The target was a DUF302 domain-containing protein from Bacteroidota, possibly a single domain of it.

Target sequence: MEFTGIITKTSTQNFEATYQKLKSIIDNNPNLNIMLELDHQANAAKNGLDLRPTRIIVFGNPKLGTPLMQNAQTIGLDLPQKVLVHEDADGTVKVSYNDPLYLKDRHGLSESEEVLSKVVGALDKITSAATEA

Starting nanobody (VHH) sequence, numbered sequentially: QVQLVESGGGLVQPGGSLRLSCAASGIIFDGRNIGWYRQAPGKQRELVARSASGDRAYYADSVKGRFTISRDNDKSTVYLQMNSLKPEDTAVYYCNIIVGYRRGYGAEYSWGQGTQVTVSS

Predicted complex (target, then binder):
């Protein structure tokens, strides 16, 4: 199932293998900093609620984010970039993230094509590598 | 080439048990989710069980409490222990693995050839 503005890929690996590979790819990139990891399943469990494995990693590079915010400051709502790893009801593992081209339209970006192209390529490479065995 | 070979099917009386095996080759098995599906005559193929990280597993409601999935990474094999079998469990059972993803078309699977389970008095 596809949703507007969300890119989703199916992983060949289980949840923990997928997440750890994603994290390793980001950690090994000198241009990226991990800013937050949030375990939605753990948070649900603290409140007695059942949630399938769901974890998000938030990361960025101010050299890419700042020019986008200079063009349209409201894109700060959607930055830094983030990737969600989640397990479906049938046990398949998905990786989802915001489509940067949707964000372009959402925030009315007009002068950021080169930066957006870099963001599109980086997210595609990172998530493809994380979902391949 | 990914290859999956199911075995362990057969004829069993209601209330009986069977253990199915799915042996995998041509892949790195560790870290992979293997699913068991079944298809009864005239029906769509349905998920029965799927292995997940850390001993978690997913089961169809119709088999919860009766079927148990397990794996042996050293043997590259996934098992489906089927207890308290009912006539409605009669089907060809298949295992599968996700081998890729194609945007717009979804996950790409590799399937075994299947093993017949027949539950009849």
């Amino acid at each position: 199932m596809e949703f507007t503005g969300i890119i989703t890929k199916t992983s060949t690996q289980n949840f923990e293998a997928t997440y750890q590979k994603l994290k390793s790819i980001i950690d090994n990139n000198p241009n990226l900093n991990i800013m937050l990891e949030l375990d939605h399943q753990a948070n649900a469990a603290k409140n007695g609620l059942d949630l399938r494995p769901t974890r998000i990693i938030v990361f960025g590079n101010p050299k890419l984010g700042t020019p986008l915010m200079q063009n349209a400051q409201t894109i700060g709502l959607d930055l830094p970039q983030k990737v969600l790893v989640h397990e479906d009801a049938d046990g398949t593992v998905k990786v989802s993230y915001n489509d940067p081209l949707y964000l372009k339209d959402r925030h009315g970006l007009s002068e950021s094509e080169e930066v957006l192209s870099k963001v599109v390529g980086a997210l595609d490479k990172i998530t493809s590598a994380a979902t391949e065995a | 080439q990914v290859q999956l070979v199911e075995s362990g099917g057969g004829l069993v009386q209601p209330g009986g048990s069977l253990r199915l095996s799915c042996a995998a080759s041509g892949i790195i098995f560790d870290g992979r989710n293997i699913g068991w599906y079944r298809q009864a005559p005239g029906k769509q193929r349905e998920l029965v069980a799927r292995s997940a990280s850390g001993d978690r597993a997913y089961y169809a409601d119709s088999v919860k409490g009766r079927f148990t999935i397990s794996r042996d990474n050293d043997k590259s094999t996934v098992y489906l222990q089927m207890n308290s079998l009912k006539p409605e469990d009669t089907a060809v059972y298949y295992c599968n693995i996700i081998v890729g993803y194609r945007r717009g078309y979804g996950a790409e699977y590799s399937w075994g050839q299947g093993t017949q389970v027949t539950v009849s008095s």

All structures and outcomes below were computed, with no laboratory measurement.

The first mutation was Asn33 to Leu in CDR1. The starting nanobody had no reliable pose, so Asn33 had no assignable contacts. The variant was predicted to bind far more tightly and became the baseline. Leu33 rested against target Gln13, Asn14, Thr92 and Val93 and formed a backbone-to-backbone hydrogen bond with target Thr12. Its nonpolar side chain probably settled between this target loop and strand better than a polar amide could.

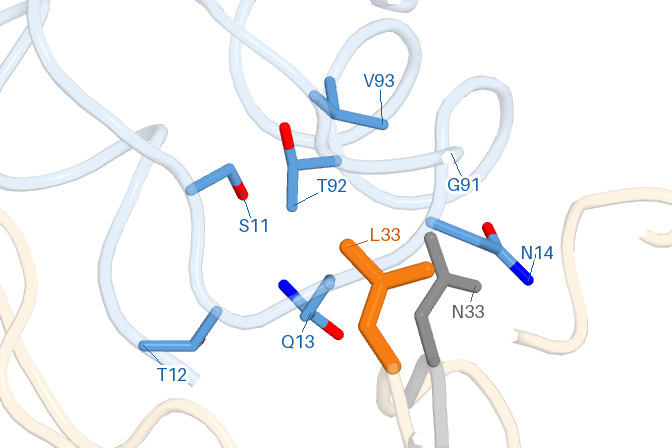
Asn33 to Leu near target Thr12, Asn14 and Val93, with the old side chain gray, the new one orange and target residues blue. These views use one predicted model apiece and draw its polar contacts as dashes; the description keeps to bonds found in a majority of the models.

In CDR2, Tyr58 was mutated to Arg. The tyrosine had lain against target Arg52, Glu87, Ala89, Asp90 and Gly91 and hydrogen-bonded to Glu87. The modelled interface became much weaker, and the baseline stood. No dependable pose remained. Despite the nearby acids, arginine probably could not replace the ring's broad packing, and target Arg52 may have repelled it.

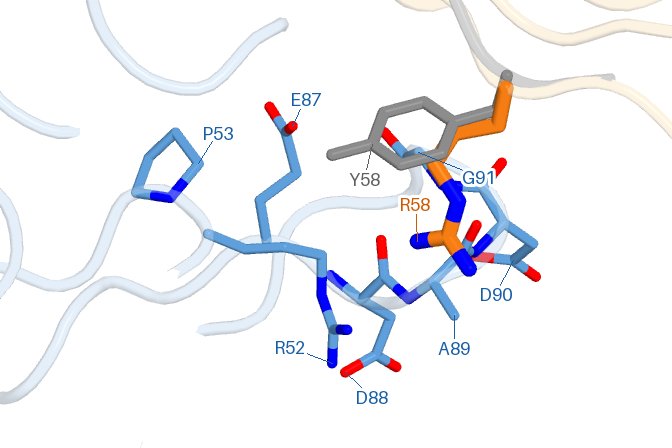
Tyr58 to Arg, overlaid on the baseline pose near target Arg52, Glu87 and Asp90.

Gly31 to Asp in CDR1 was combined with Arg56 to Tyr in CDR2. Gly31 had shared a backbone hydrogen bond with target Asn14, while Arg56 had touched target Pro53 and formed a salt bridge with Glu87. The pair sharply lowered predicted affinity and was discarded. The binder could not be placed reliably. Losing the salt bridge or the flexibility of glycine could each have been responsible.

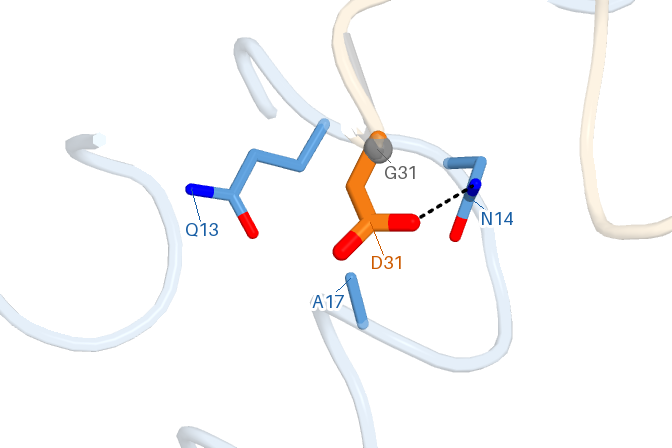
Gly31 to Asp beside target Gln13, Asn14 and Ala17.

Leu33, lodged between the target's Thr12–Asn14 loop and Thr92–Val93 strand, was mutated to Trp. In the model, the binder appeared to bind far less tightly, so leucine stayed. The pose became uncertain, suggesting that the site could accommodate a medium-sized hydrophobic side chain but not a bulky indole.

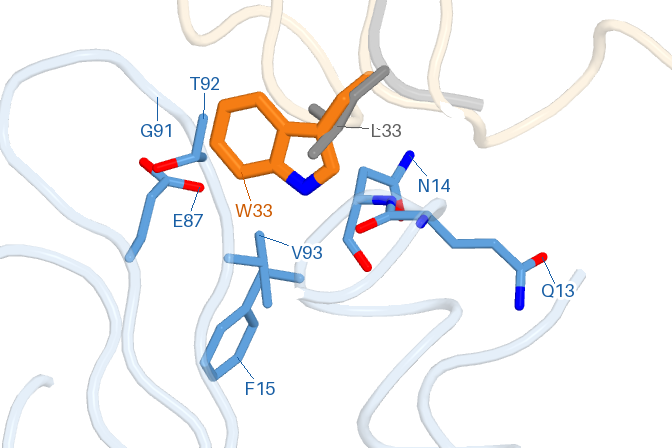
Leu33 to Trp, overlaid on the baseline pose near target Asn14, Thr92 and Val93.

In CDR3, Arg103 was mutated to Tyr. It had formed a salt bridge with target Asp124 while lying near the similarly charged target Lys9. According to the prediction, the variant bound worse than the baseline, and it was dropped. Tyr103 made no consistent contact, so the salt bridge had apparently outweighed any repulsion.

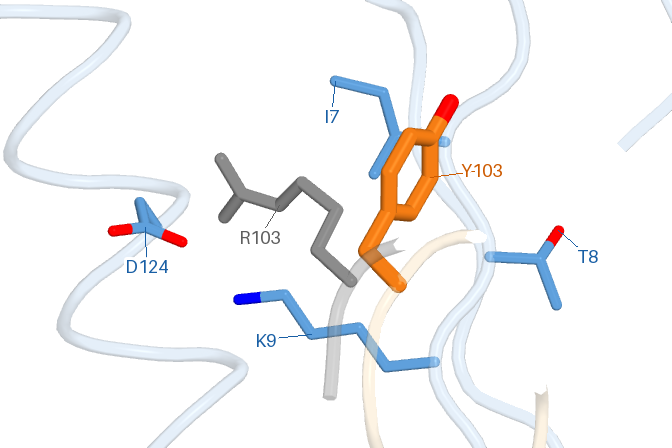
Arg103 to Tyr near target Lys9 and Asp124.

Gly31 to Leu was paired with Gly100 to Tyr in CDR3. Gly31 had supplied the backbone bond to target Asn14, and Gly100 had only grazed target Thr12. This variant was predicted to bind far less tightly and was not kept. It had no trustworthy pose. Either large side chain might have crowded the interface or reshaped its own loop.

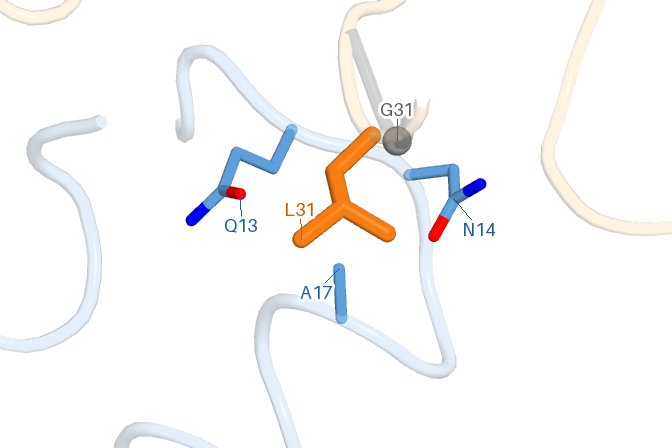
Gly31 to Leu, overlaid on the baseline pose near target Gln13, Asn14 and Ala17.

Gly31 to Pro and Arg32 to Asp were introduced together in CDR1. Next to the bond between Gly31 and target Asn14, Arg32 had hydrogen-bonded to the target Thr12 backbone and contacted Thr12 and Ala133. The computed interface became much weaker, and both original residues stayed. No reliable pose emerged. Proline restricts the backbone and lacks an amide hydrogen, while aspartate lacks arginine's reach and side-chain donors, so either could have been the cause.

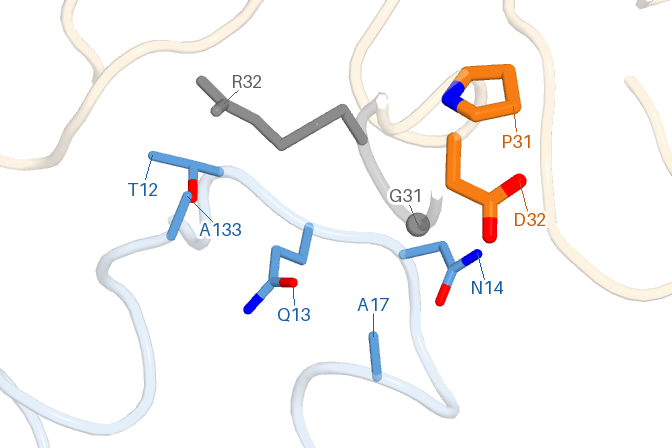
Gly31 to Pro and Arg32 to Asp, overlaid on the baseline pose near target Thr12, Asn14 and Ala133.

Tyr101 in CDR3 was mutated to Ser. It had leaned on target Lys9 and Thr10 and hydrogen-bonded to the Thr8 backbone. The mutation raised predicted affinity, giving a new baseline. Ser101 hydrogen-bonded to the target Thr10 backbone and to Thr131 and Glu132. Binder Arg102 gained a backbone-to-backbone bond with target Thr10 and binder Tyr105 reached target Met1, although Leu33 lost its bond to target Thr12. The smaller residue probably let CDR3 settle against the target strand.

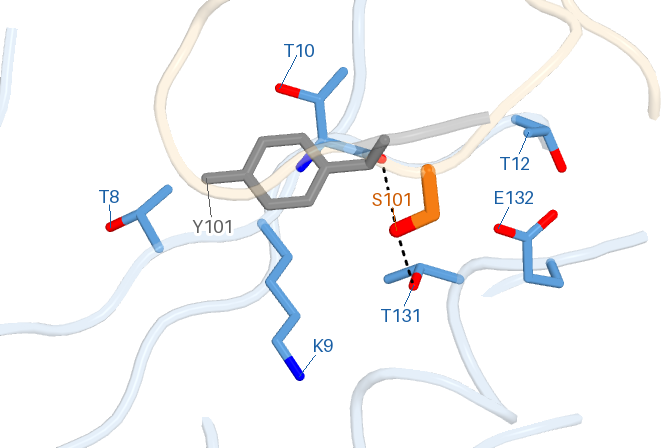
Tyr101 to Ser near target Thr10, Thr131 and Glu132.

Tyr58, which covered the target's Glu87–Gly91 turn and Arg52, was mutated to Glu. The binder appeared to bind less tightly in the model, and tyrosine was retained. Glu58 touched only target Ala89 and Asp90 and brought a negative charge close to target Glu87. With both charges disfavored here, the neutral, hydrogen-bonding ring seemed to be what mattered.

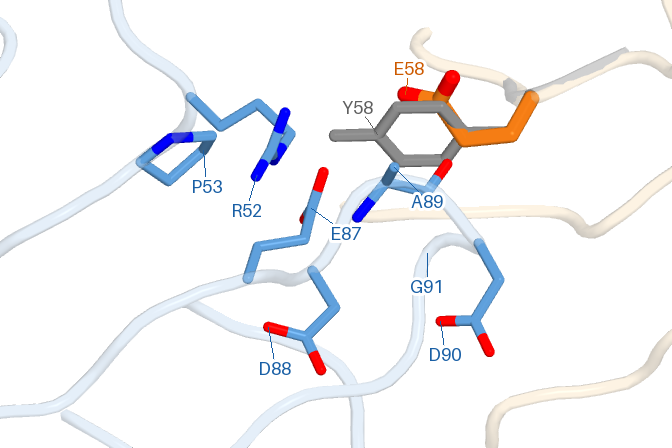
Tyr58 to Glu near target Glu87, Ala89 and Asp90.

Arg50 in CDR2 was mutated to Gly. It had hydrogen-bonded to the target Asp90 backbone and rested on Gly91 and Thr92. The prediction had this variant binding far worse, and the baseline was unchanged. The pose was no longer well defined, probably because glycine offered nothing to grip that turn.

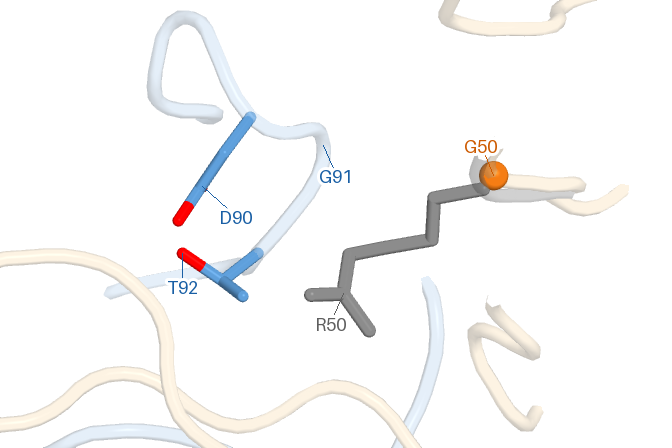
Arg50 to Gly, overlaid on the baseline pose near target Asp90, Gly91 and Thr92.

Ile98 to Leu and Tyr105 to Asp were combined in CDR3. Ile98 had contacted target Thr12 and Thr92, and Tyr105 target Met1, Thr8 and Lys94. The variant was predicted to bind less tightly and was set aside. Leu98 kept only the Thr12 contact. Asp105 touched target Lys94 and bonded to the Met1 backbone, but sat near the acidic Asp88. Binder Leu33 regained its bond to target Thr12 as binder Arg32 lost its own. Reduced packing or charge repulsion could each explain the decline.

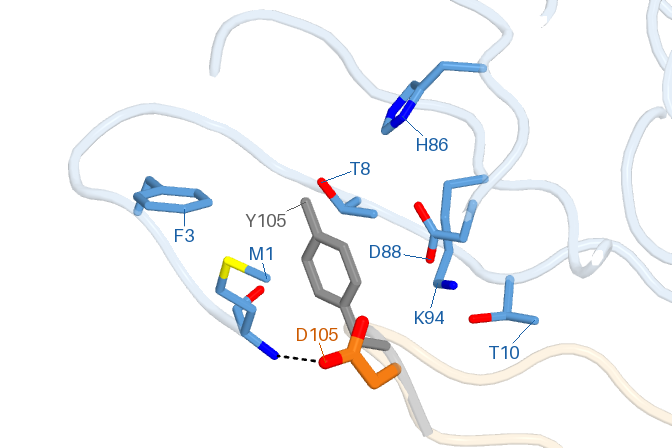
Tyr105 to Asp near target Met1, Asp88 and Lys94.

Ser53 to Asp in CDR2 accompanied Tyr105 to Gly. Ser53 had hydrogen-bonded to target Asn14 and the backbone of Phe15 and Glu16, while Tyr105 had rested on target Met1, Thr8 and Lys94. The modelled interface became stronger, and this variant became the baseline. Asp53 kept both bonds to the backbone and contacted target Asn14 and Phe15. Aspartate suits the exposed amides at the start of a helix, which may have offset its proximity to target Glu87. The Gly105 backbone bonded to target Thr10, Ile98 gained contact with Thr10, and Leu33 recovered its Thr12 bond. Ser101 exchanged its bonds to target Thr131 and Glu132 for contact with Lys9. Neither mutation could be credited alone.

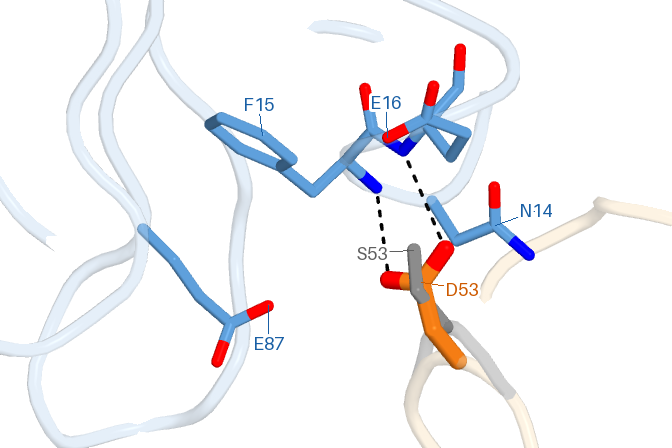
Ser53 to Asp near target Asn14, Phe15, Glu16 and Glu87.

Ala52 in CDR2, which only brushed target Glu87, was mutated to Leu. Predicted affinity stayed about the same, and alanine was kept. Leu52 reached target Gly91, and other contacts formed with target Thr10 and Glu16, but binder Arg50 lost target Thr92 and binder Asp53 lost target Phe15. These changes may have cancelled out.

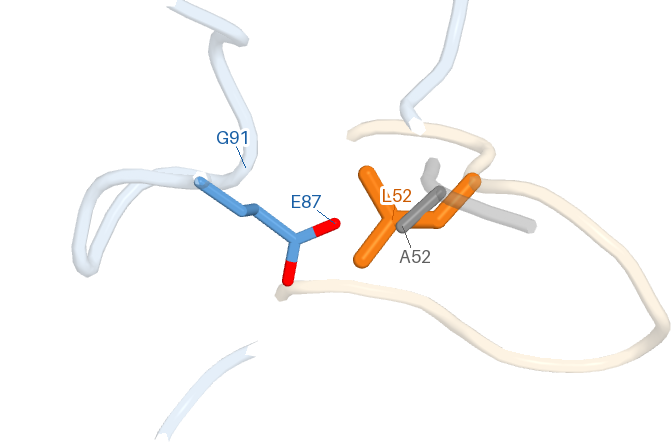
Ala52 to Leu near target Glu87 and Gly91.

Gly31 to Asn was paired with Ala107 to Leu in CDR3. Gly31 had maintained its backbone bond to target Asn14, and Ala107 had touched target Thr10. The modelled binder appeared to bind less tightly, so neither was adopted. Asn31 kept that bond, added another to Asn14 and touched target Ala17, while Leu107 still met Thr10. However, binder Leu33 lost its bond to target Thr12, and binder Ile98 lost target Thr10 and Thr92. Either larger residue may have displaced these contacts.

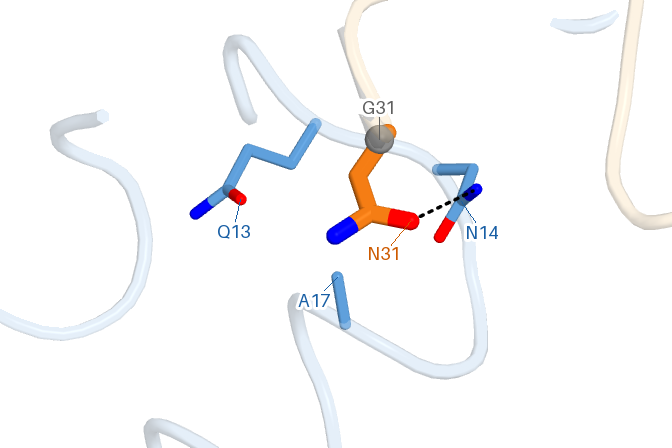
Gly31 to Asn beside target Gln13, Asn14 and Ala17.

Ser101 was mutated to Arg. It had contacted target Lys9 and Thr10 and hydrogen-bonded to the Thr10 backbone. According to the prediction, the variant bound worse, and serine was retained. Arg101 gained a salt bridge with target Glu132 and a hydrogen bond to Thr131, but lost the bond to Thr10 and approached the positive Lys9. Binder Leu33 lost its bond to target Thr12, and binder Ala107 its contact with Thr10. As with tyrosine, a large residue seemed to fit poorly here.

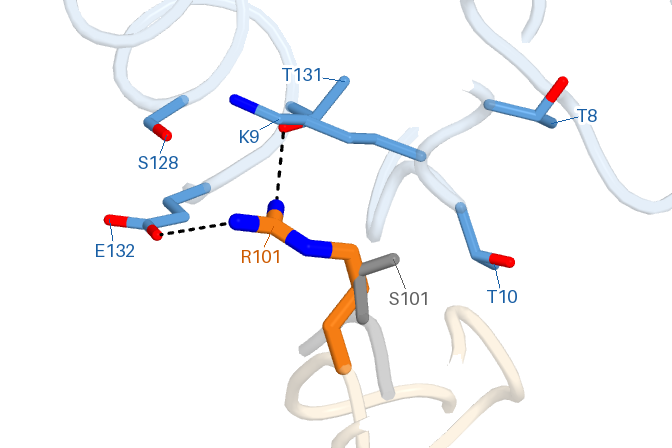
Ser101 to Arg near target Lys9, Thr131 and Glu132.

The best design carried Asn33 to Leu, Ser53 to Asp, Tyr101 to Ser and Tyr105 to Gly. It had a confidently modelled interface and was predicted to bind far better than the starting nanobody.

Final sequence: QVQLVESGGGLVQPGGSLRLSCAASGIIFDGRLIGWYRQAPGKQRELVARSADGDRAYYADSVKGRFTISRDNDKSTVYLQMNSLKPEDTAVYYCNIIVGSRRGGGAEYSWGQGTQVTVSS

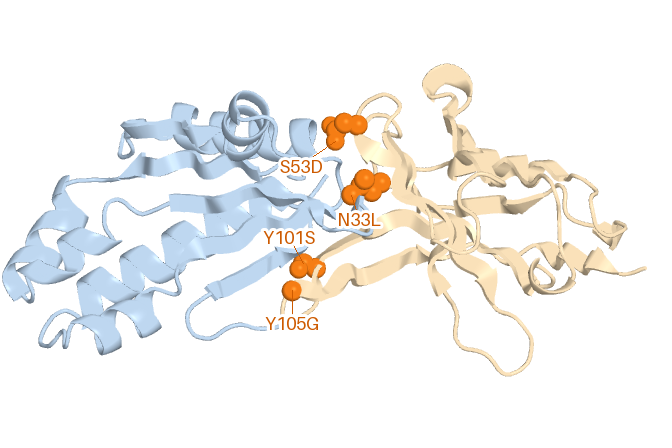
The final complex, with the target pale blue, the binder pale orange and side chains differing from the start as orange spheres.

Overall, the predictions favored a medium-sized aliphatic residue at binder position 33, between the target's Thr12–Asn14 loop and Thr92–Val93 strand. The target's Glu87–Gly91 turn was best served by binder Arg50 and the neutral ring of Tyr58. In CDR3, they favored a small polar residue at 101 beside target Thr10, and Arg over Tyr at 103, although its salt bridge was absent from the final model. Asp53 at the target helix and Gly105 were supported only as a pair. Binder Gly31, Arg32, Arg56, Ile98, Gly100 and Ala107 appeared worth keeping, though each was changed only alongside another residue. The predictions argued against excess bulk at 33 or 101, a charge at 58 and removal of the side chain at 50.